# Side-chain replacements in a nanobody against a Pseudomonas heme-binding protein

The target is a heme-binding protein from Pseudomonas: MKTKRVLGLADAELMLVASMEKATRENWKVSMAVVDEAGCLMTFRKLDGASVSSVQTAIEKARSAAVTRRPTKFFEDMVAEGRSGASMIHGVFPIEGGLPIVVEGEVVGGFAVSGLRSQLDIVLVETGLQALAAHQER

The starting nanobody, numbered sequentially like the target, is: EVQLVESGGGLVQPGRSLTLSCAASGFDQEHTNMGWYRQAPGKQRELVAAIYGSSTYYADSVKGRFTISRDNAKNSIYLQMNSLRPEDTALYYCAAFDYLKFELYWGQGTQVTVSS

This is the structural model for those sequences.
């Protein structure tokens, strides 16, 4: 049997707090989700003013990133290139805004944001990931 | 091999300006964000400014005074520090974060001292 590191709730909340602070400074209205390596929801935030559709979309993006081990943009690009069958793969959510959380080469979860243009959604994801990485070096 | 080389630190008087530079090499720029951290004596290292794709971040203590910029052709980032205060005194680190590998790289740091 192999051992592996798993994402803790404190790690997940640290990421969301950092991303929420950035979103608040920008007055961005989003939903944010962190899932574990199996795609199970660990923590979630719906900021006041975020659209109803952003709630489930953030969760699905995070799950897709964790279970496929790919950024959700990877599949968005496949669809844009004419591989529309990629959107039919079970567990895939082919819209940018979700990234896998990787520790020592292993995917330990997924983190996603929804509610903005996808380029800004991913900025918030990157913010939280960087905060966790910096915290772990303390 | 990732290398980050800071330059531009020094001793300056309060109210003056300084520009830090960081030359980077050895990593995939497509998945890497860059920024500046600082560590004052007896304090934890803090994020000062970062570039996240097309967006920027500034710590509250430096917002409006510091400006981060990137030159992709030179694979470099800069920190323009205006209206410097004694509390900006710290060792300033260039950092690069590969968000797909979850790897955070550091330079050796450049000292900024703001003193009369």
């Amino acid at each position: 049997m192999k051992t592996k590191r798993v994402l803790g709730l404190a790690d997940a909340e640290l990421m969301l707090v950092a991303s929420m602070e950035k979103a608040t400074r920008e007055n961005w209205k989003v939903s944010m989700a962190v899932v574990d390596e199996a795609g199970c929801l660990m923590t979630f935030r719906k900021l006041d003013g975020a659209s109803v559709s952003s709630v489930q979309t953030a969760i699905e993006k995070a799950r897709s990133a964790a279970v496929t081990r790919r950024p959700t943009k990877f599949f968005e690009d496949m669809v844009a290139e004419g591989r529309s069958g990629a959107s039919m793969i079970h567990g895939v959510f082919p819209i940018e805004g979700g990234l896998p959380i990787v520790v020592e080469g292993e995917v330990v979860g997924g983190f996603a944001v929804s509610g903005l243009r996808s380029q800004l959604d991913i900025v918030l994801v990157e913010t939280g990931l960087q905060a966790l990485a910096a915290h772990q070096e303390r | 091999e990732v290398q980050l080389v800071e330059s531009g630190g020094g001793l300056v008087q309060p109210g003056r300006s300084l520009t830090l530079s960081c030359a980077a090499s050895g990593f995939d720029q497509e998945h890497t964000n860059m920024g500046w951290y600082r560590q004052a004596p007896g304090k934890q290292r803090e994020l000062v400014a970062a570039i996240y794709g097309s967006s920027t971040y500034y710590a509250d203590s430096v917002k409006g005074r510091f400006t981060i910029s990137r030159d992709n052709a030179k694979n470099s980032i800069y920190l323009q520090m205006n209206s410097l205060r004694p509390e900006d005194t710290a060792l300033y680190y260039c950092a690069a974060f590969d968000y797909l590998k979850f790897e955070l790289y550091w330079g050796q740091g450049t000292q900024v001292t703001v003193s009369s």

All structures and binding effects here are computed predictions, and none has been checked by experiment.

## Asn33 to Tyr

Problem: The binder's Asn33, in CDR1, hydrogen-bonds to target Glu126. What does tyrosine do here?

Solution: The variant ranks lower, so the starting nanobody remains the working design. Its modeled placement is too uncertain to show why.

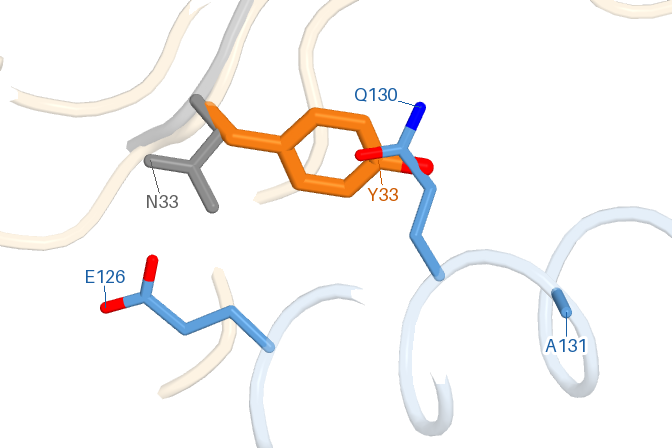
Asn33 to Tyr, overlaid on the earlier pose, with the old side chain gray, the new one orange, and target Glu126 and Gln130 blue. In every panel, a dashed line is a polar contact in that particular model; the text follows the consensus of the predictions, so the two can differ.

## Phe102 to Leu

Problem: Phe102 in CDR3 rests against target Val102, Val103, Leu129, Leu132 and Ala133. How does a smaller hydrophobic residue fare?

Solution: Predicted affinity rises, and Leu102 joins the working design. It holds on to target Leu129, Leu132 and Ala133 as the binder shifts, so leucine may let the loop settle better against this helix.

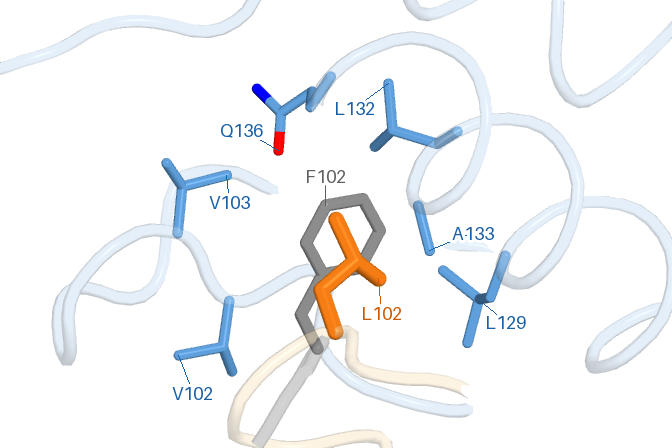
Phe102 to Leu, beside target Val102, Leu129, Leu132 and Ala133.

## Tyr57 to Asp

Problem: In the shifted pose, Tyr57 in CDR2 touches target Trp28, Leu120 and Val123. What if it becomes aspartate?

Solution: The predicted effect is positive, and the replacement is kept. The binder moves again, with Asp57 lying against target Lys22 and forming a salt bridge with Arg25. An acid probably suits this basic patch.

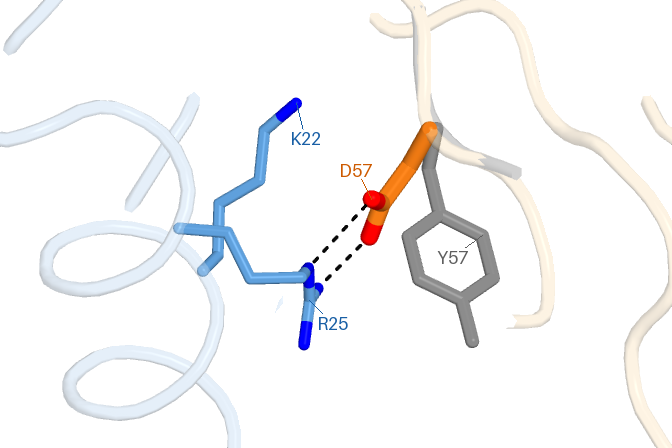
Tyr57 to Asp near target Lys22 and Arg25, with the old binder overlaid on the new pose.

## Gly53 to Tyr

Problem: Gly53 in CDR2 has no lasting contact with the target. What does adding a tyrosine ring do?

Solution: This variant ranks far worse. Tyr53 finds no consistent partner, and the binder's Tyr52 loses touch with target Thr127. The adjacent rings may crowd each other.

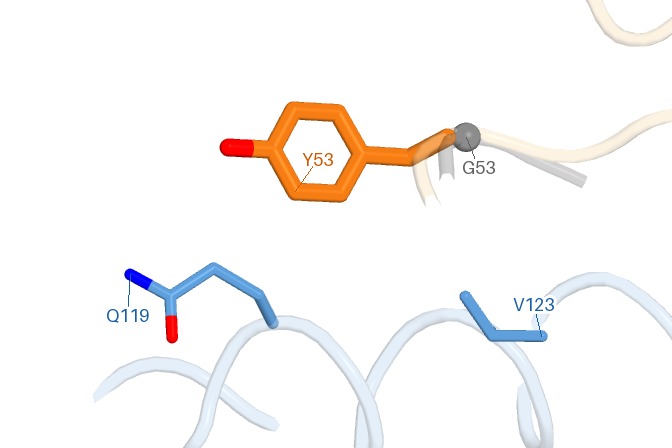
Gly53 to Tyr, near target Gln119 and Val123.

## Tyr52 to Leu, Tyr99 to Ser and Lys101 to Arg

Problem: Tyr52 in CDR2 lies on target Val123, Thr127 and Gln130. In CDR3, Tyr99 touches target Leu99 and hydrogen-bonds to Glu126, while Lys101 grazes target Val102. What happens with leucine, serine and arginine, respectively?

Solution: Together they rank higher, and all three carry forward. Ser99 keeps the bond to target Glu126, while Leu52 and Arg101 make only faint contacts. Shedding bulk may ease the fit, but no single replacement can be credited.

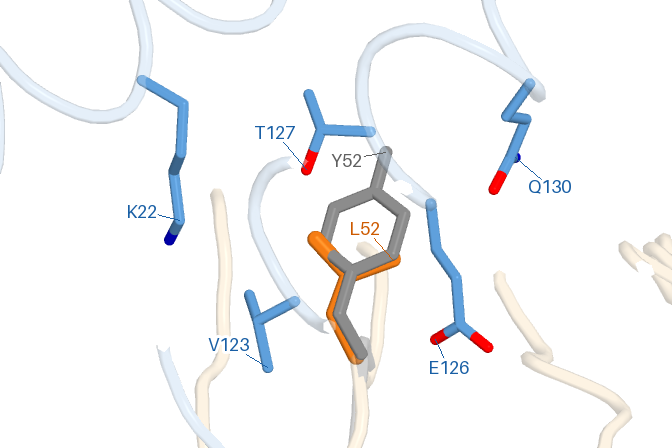
Tyr52 to Leu, with target Val123, Thr127 and Gln130.

## Ser99 to Glu

Problem: The binder's Ser99 sits against target Glu126 and hydrogen-bonds to it. How does glutamate compare?

Solution: Predicted affinity falls sharply. No reliable pose emerges, though repulsion between the two acids, added to the extra length, is a plausible cause.

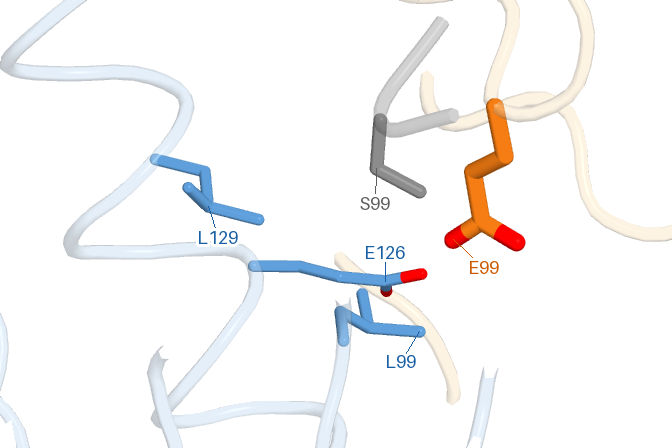
Ser99 to Glu, overlaid on the earlier pose near target Glu126.

## Ser99 to Lys

Problem: What if the binder's Ser99, bonded to target Glu126, becomes a positively charged lysine?

Solution: The replacement is predicted to be strongly deleterious. Lys99 touches target Glu126 without the hydrogen bond, and the binder's Phe97 and Leu102 lose some helix contacts. The long chain seems to disturb its neighbors.

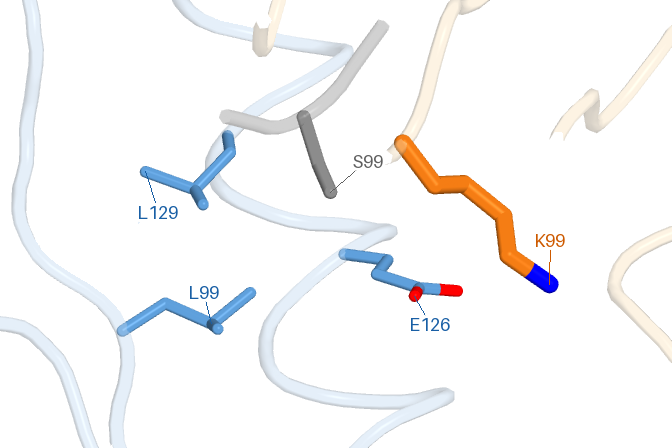
Ser99 to Lys, beside target Leu99, Glu126 and Leu129.

## Ser99 to Arg

Problem: Arginine offers both charge and hydrogen-bond donors. How does it fare in place of Ser99, opposite target Glu126?

Solution: It ranks far lower, so serine stays. Arg99 forms a salt bridge with target Glu126, but the binder's Leu102 leaves target Leu132 and Ala133. The charge pair apparently cannot repay the lost packing.

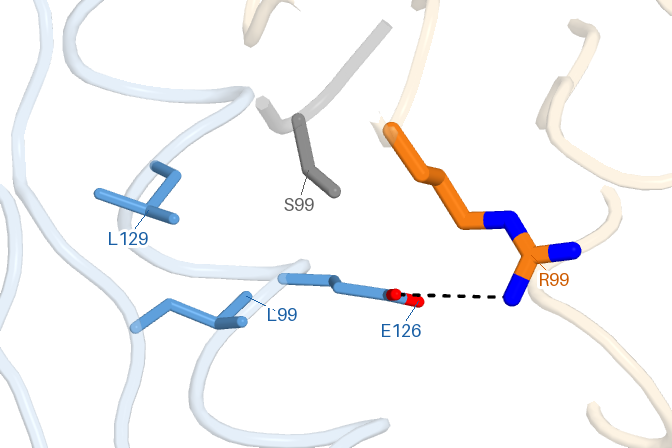
Ser99 to Arg, beside target Leu99, Glu126 and Leu129.

## Phe97 to Ile

Problem: Phe97 in CDR3 covers target Leu129, Gln130 and Ala133. What follows from swapping it for isoleucine?

Solution: The predicted effect is strongly negative. Ile97 reaches only target Gln130, suggesting that a branched chain cannot span the surface the flat ring covers.

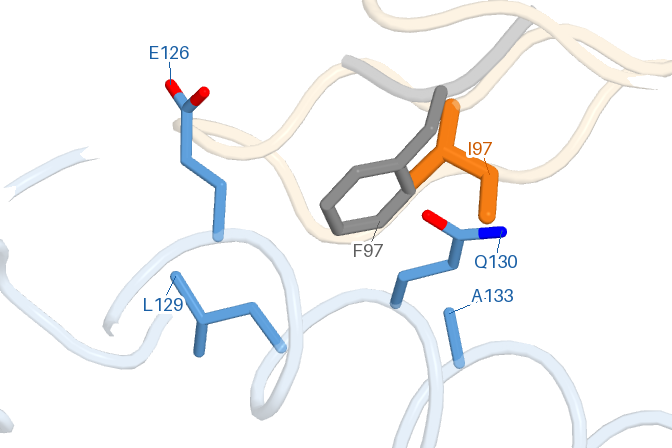
Phe97 to Ile, facing target Leu129, Gln130 and Ala133.

## Phe97 to Tyr

Problem: Tyrosine adds a hydroxyl to the Phe97 ring, which lies on target Leu129, Gln130 and Ala133. What is the effect?

Solution: Predicted affinity falls steeply, and phenylalanine stays. The binder shifts, Tyr97 trades target Ala133 for Glu126, and framework Tyr37 loses its hydrogen bond to target Gln130. There may be no room for the hydroxyl in the earlier pose.

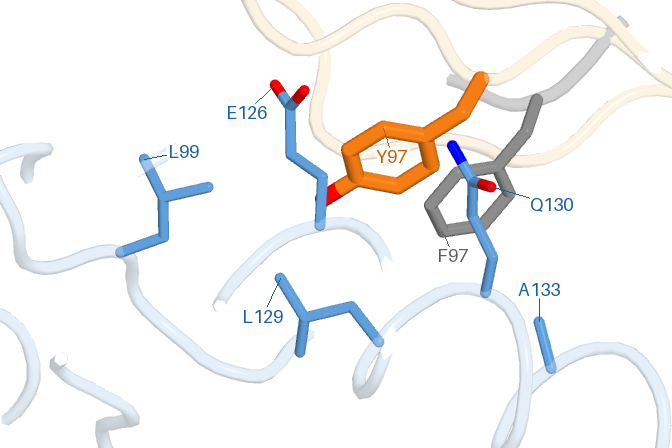
Phe97 to Tyr, facing target Glu126, Leu129, Gln130 and Ala133.

## Ser55 to Val

Problem: Ser55 in CDR2 hydrogen-bonds to target Lys22. How does nonpolar valine compare?

Solution: The variant ranks worse and is dropped. Val55 meets target Val123, but target Lys22 loses its bonds to both this position and the binder's Thr56 backbone. Those bonds probably outweigh the new packing.

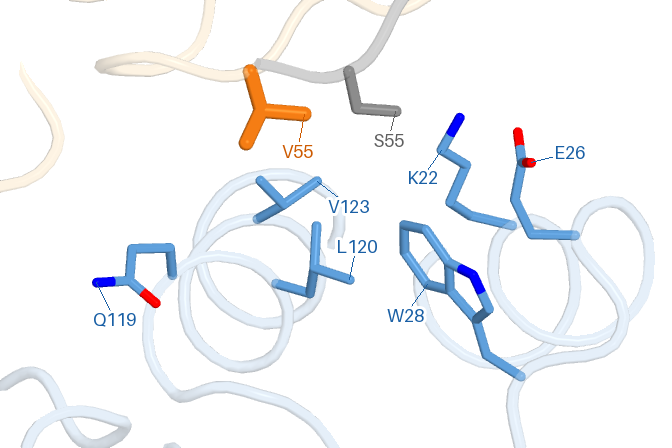
Ser55 to Val, near target Lys22 and Val123.

## Asn33 to Tyr

Problem: The binder's Asn33 still hydrogen-bonds to target Glu126. What does tyrosine do in the present working design?

Solution: It is predicted to be beneficial and is adopted. Tyr33 lies across target Glu126, Thr127 and Gln130. The same replacement ranks lower in the starting nanobody, so removing the binder's tyrosines at 52 and 99 may have made room.

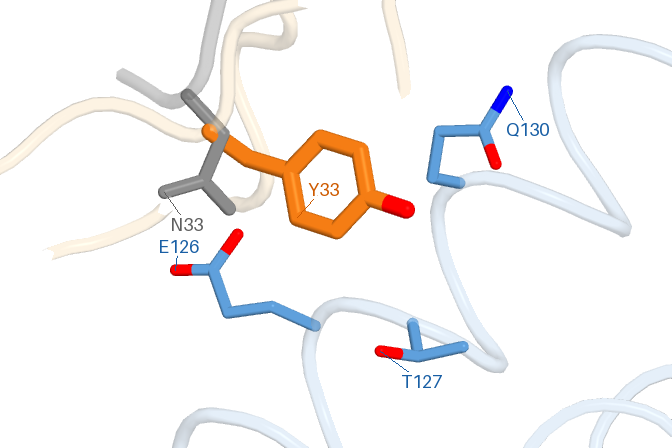
Asn33 to Tyr, with target Glu126, Thr127 and Gln130.

## Leu104 to Val

Problem: Leu104 in CDR3 contacts target Ala133, Ala134 and Glu137. What happens when it shortens to valine?

Solution: The variant ranks much lower, so leucine stays. Val104 retains only target Glu137, and framework Trp106 stops packing against that residue. Valine likely lacks the reach to cover the alanines.

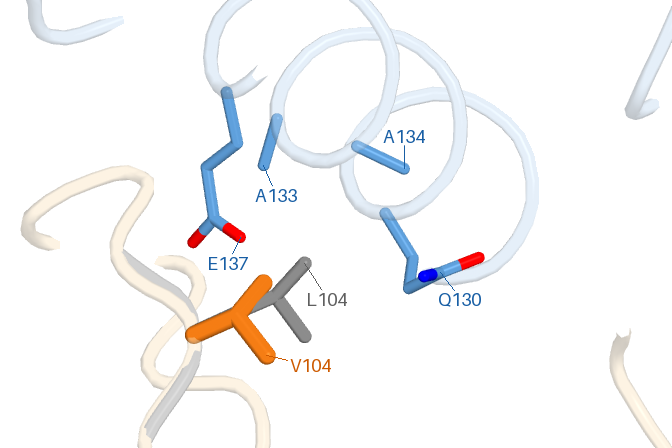
Leu104 to Val, beside target Ala133, Ala134 and Glu137.

## Leu100 to Phe

Problem: Leu100 in CDR3 leans on target Pro71. How does phenylalanine fare there?

Solution: The predicted effect is negative, leaving the working design unchanged. Phe100 gives up target Pro71 and only brushes target Val102, which the binder's Leu102 stops touching. The rigid ring may be a poorer shape for this spot.

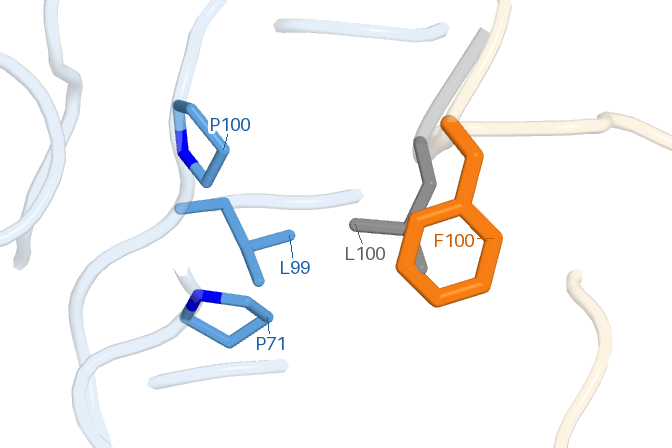
Leu100 to Phe, near target Pro71, Leu99 and Pro100.

## Ser55 to Val

Problem: With Tyr33 in the binder, Ser55 bonds to target Lys22 and touches Val123. What does valine do in this setting?

Solution: Predicted affinity falls a long way, and serine stays. Val55 contacts target Leu120 and Val123, but the hydrogen bonds to Lys22 disappear again, which points to the value of serine's hydroxyl.

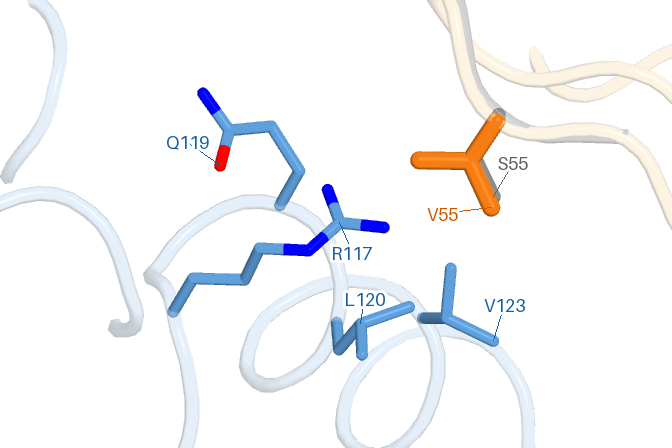
Ser55 to Val near target Leu120 and Val123, with the old binder overlaid on the new pose.

## Gly53 to Tyr

Problem: The binder's Gly53, now next to Leu52, still has no stable target partner. How does tyrosine fare here?

Solution: The variant ranks better and becomes the working design. Tyr53 settles against target Gln119, and the binder's Asp57 gains a salt bridge to target Lys22, although Tyr33 loses target Thr127. The smaller neighbor at 52 may explain the reversal, but other positions have changed too.

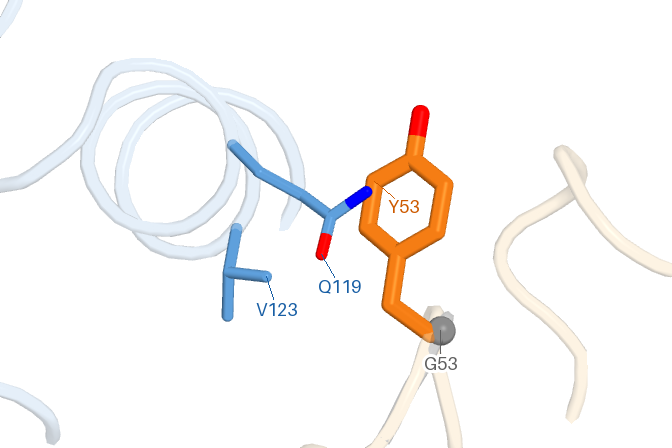
Gly53 to Tyr, with target Gln119 and Val123.

## Tyr33 to Asn, Tyr53 to Leu and Arg101 to Ile

Problem: The binder's Tyr33 covers target Glu126 and Gln130, Tyr53 meets target Gln119, and Arg101 skims target Val102. What do asparagine, leucine and isoleucine do in their places?

Solution: The combination ranks far worse and is discarded. Asn33 hydrogen-bonds to target Gln130, Leu53 and Ile101 keep the old partners, and Ser99 no longer presses on target Glu126. Lost aromatic surface may be responsible, though the individual effects cannot be separated.

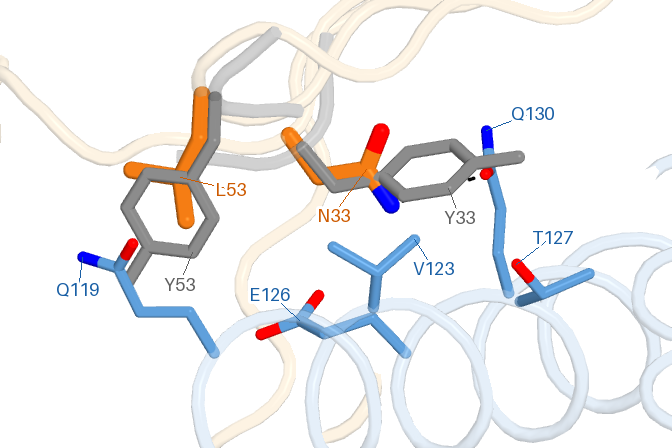
Tyr33 to Asn and Tyr53 to Leu, with target Gln119, Glu126 and Gln130.

## Tyr53 to His

Problem: The binder's Tyr53 rests on target Gln119. How does histidine's smaller, more polar ring compare?

Solution: It is predicted to be highly deleterious, so tyrosine stays. His53 still touches target Gln119, so the local contacts do not explain the drop. The binder's Leu102 and Leu104 lose some packing, hinting at an effect across the interface.

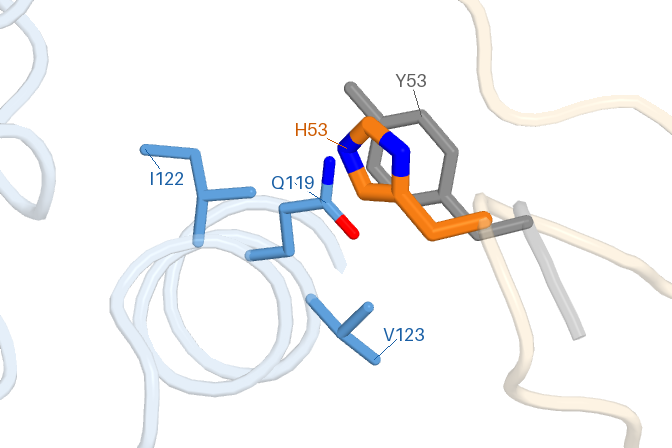
Tyr53 to His, near target Gln119, Ile122 and Val123.

## The final design and what this target wants

The best design overall ranks far higher than the start and carries Tyr33, Leu52, Tyr53, Asp57, Ser99, Arg101 and Leu102: EVQLVESGGGLVQPGRSLTLSCAASGFDQEHTYMGWYRQAPGKQRELVAAILYSSTDYADSVKGRFTISRDNAKNSIYLQMNSLRPEDTALYYCAAFDSLRLELYWGQGTQVTVSS

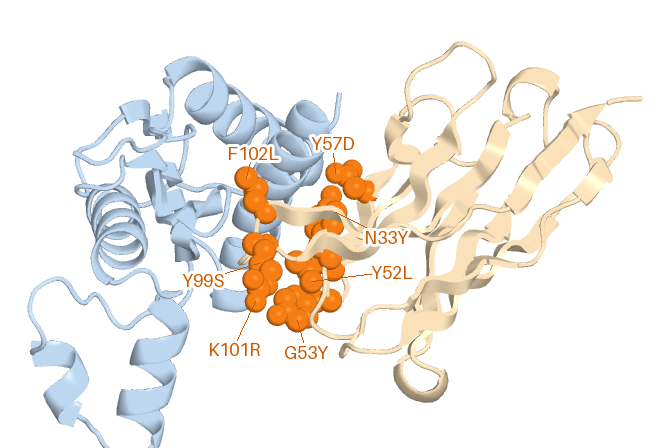
The final complex, with the target pale blue, the binder pale orange and the changed side chains as orange spheres.

The predictions favor closely fitted hydrophobic side chains along the target helix from Leu129 to Glu137: phenylalanine at binder position 97 and leucines at 102 and 104. Leu100 reaches target Pro71, while framework Tyr37 and Trp106 hydrogen-bond to target Gln130 and Glu137.

Around target Lys22 and Arg25, the models prefer polar partners, namely serine at binder position 55 and aspartate at 57. Opposite target Glu126, they favor a small hydrogen-bonding residue at 99. Tyrosines at binder positions 33 and 53 are predicted to help only in the later designs, which carry smaller residues at 52 and 99, so a rejected replacement can merit another look once its surroundings change.

In the binder, the predictions argue against long charged residues at 99, isoleucine or tyrosine at 97, valine at 55 or 104, phenylalanine at 100 and histidine at 53.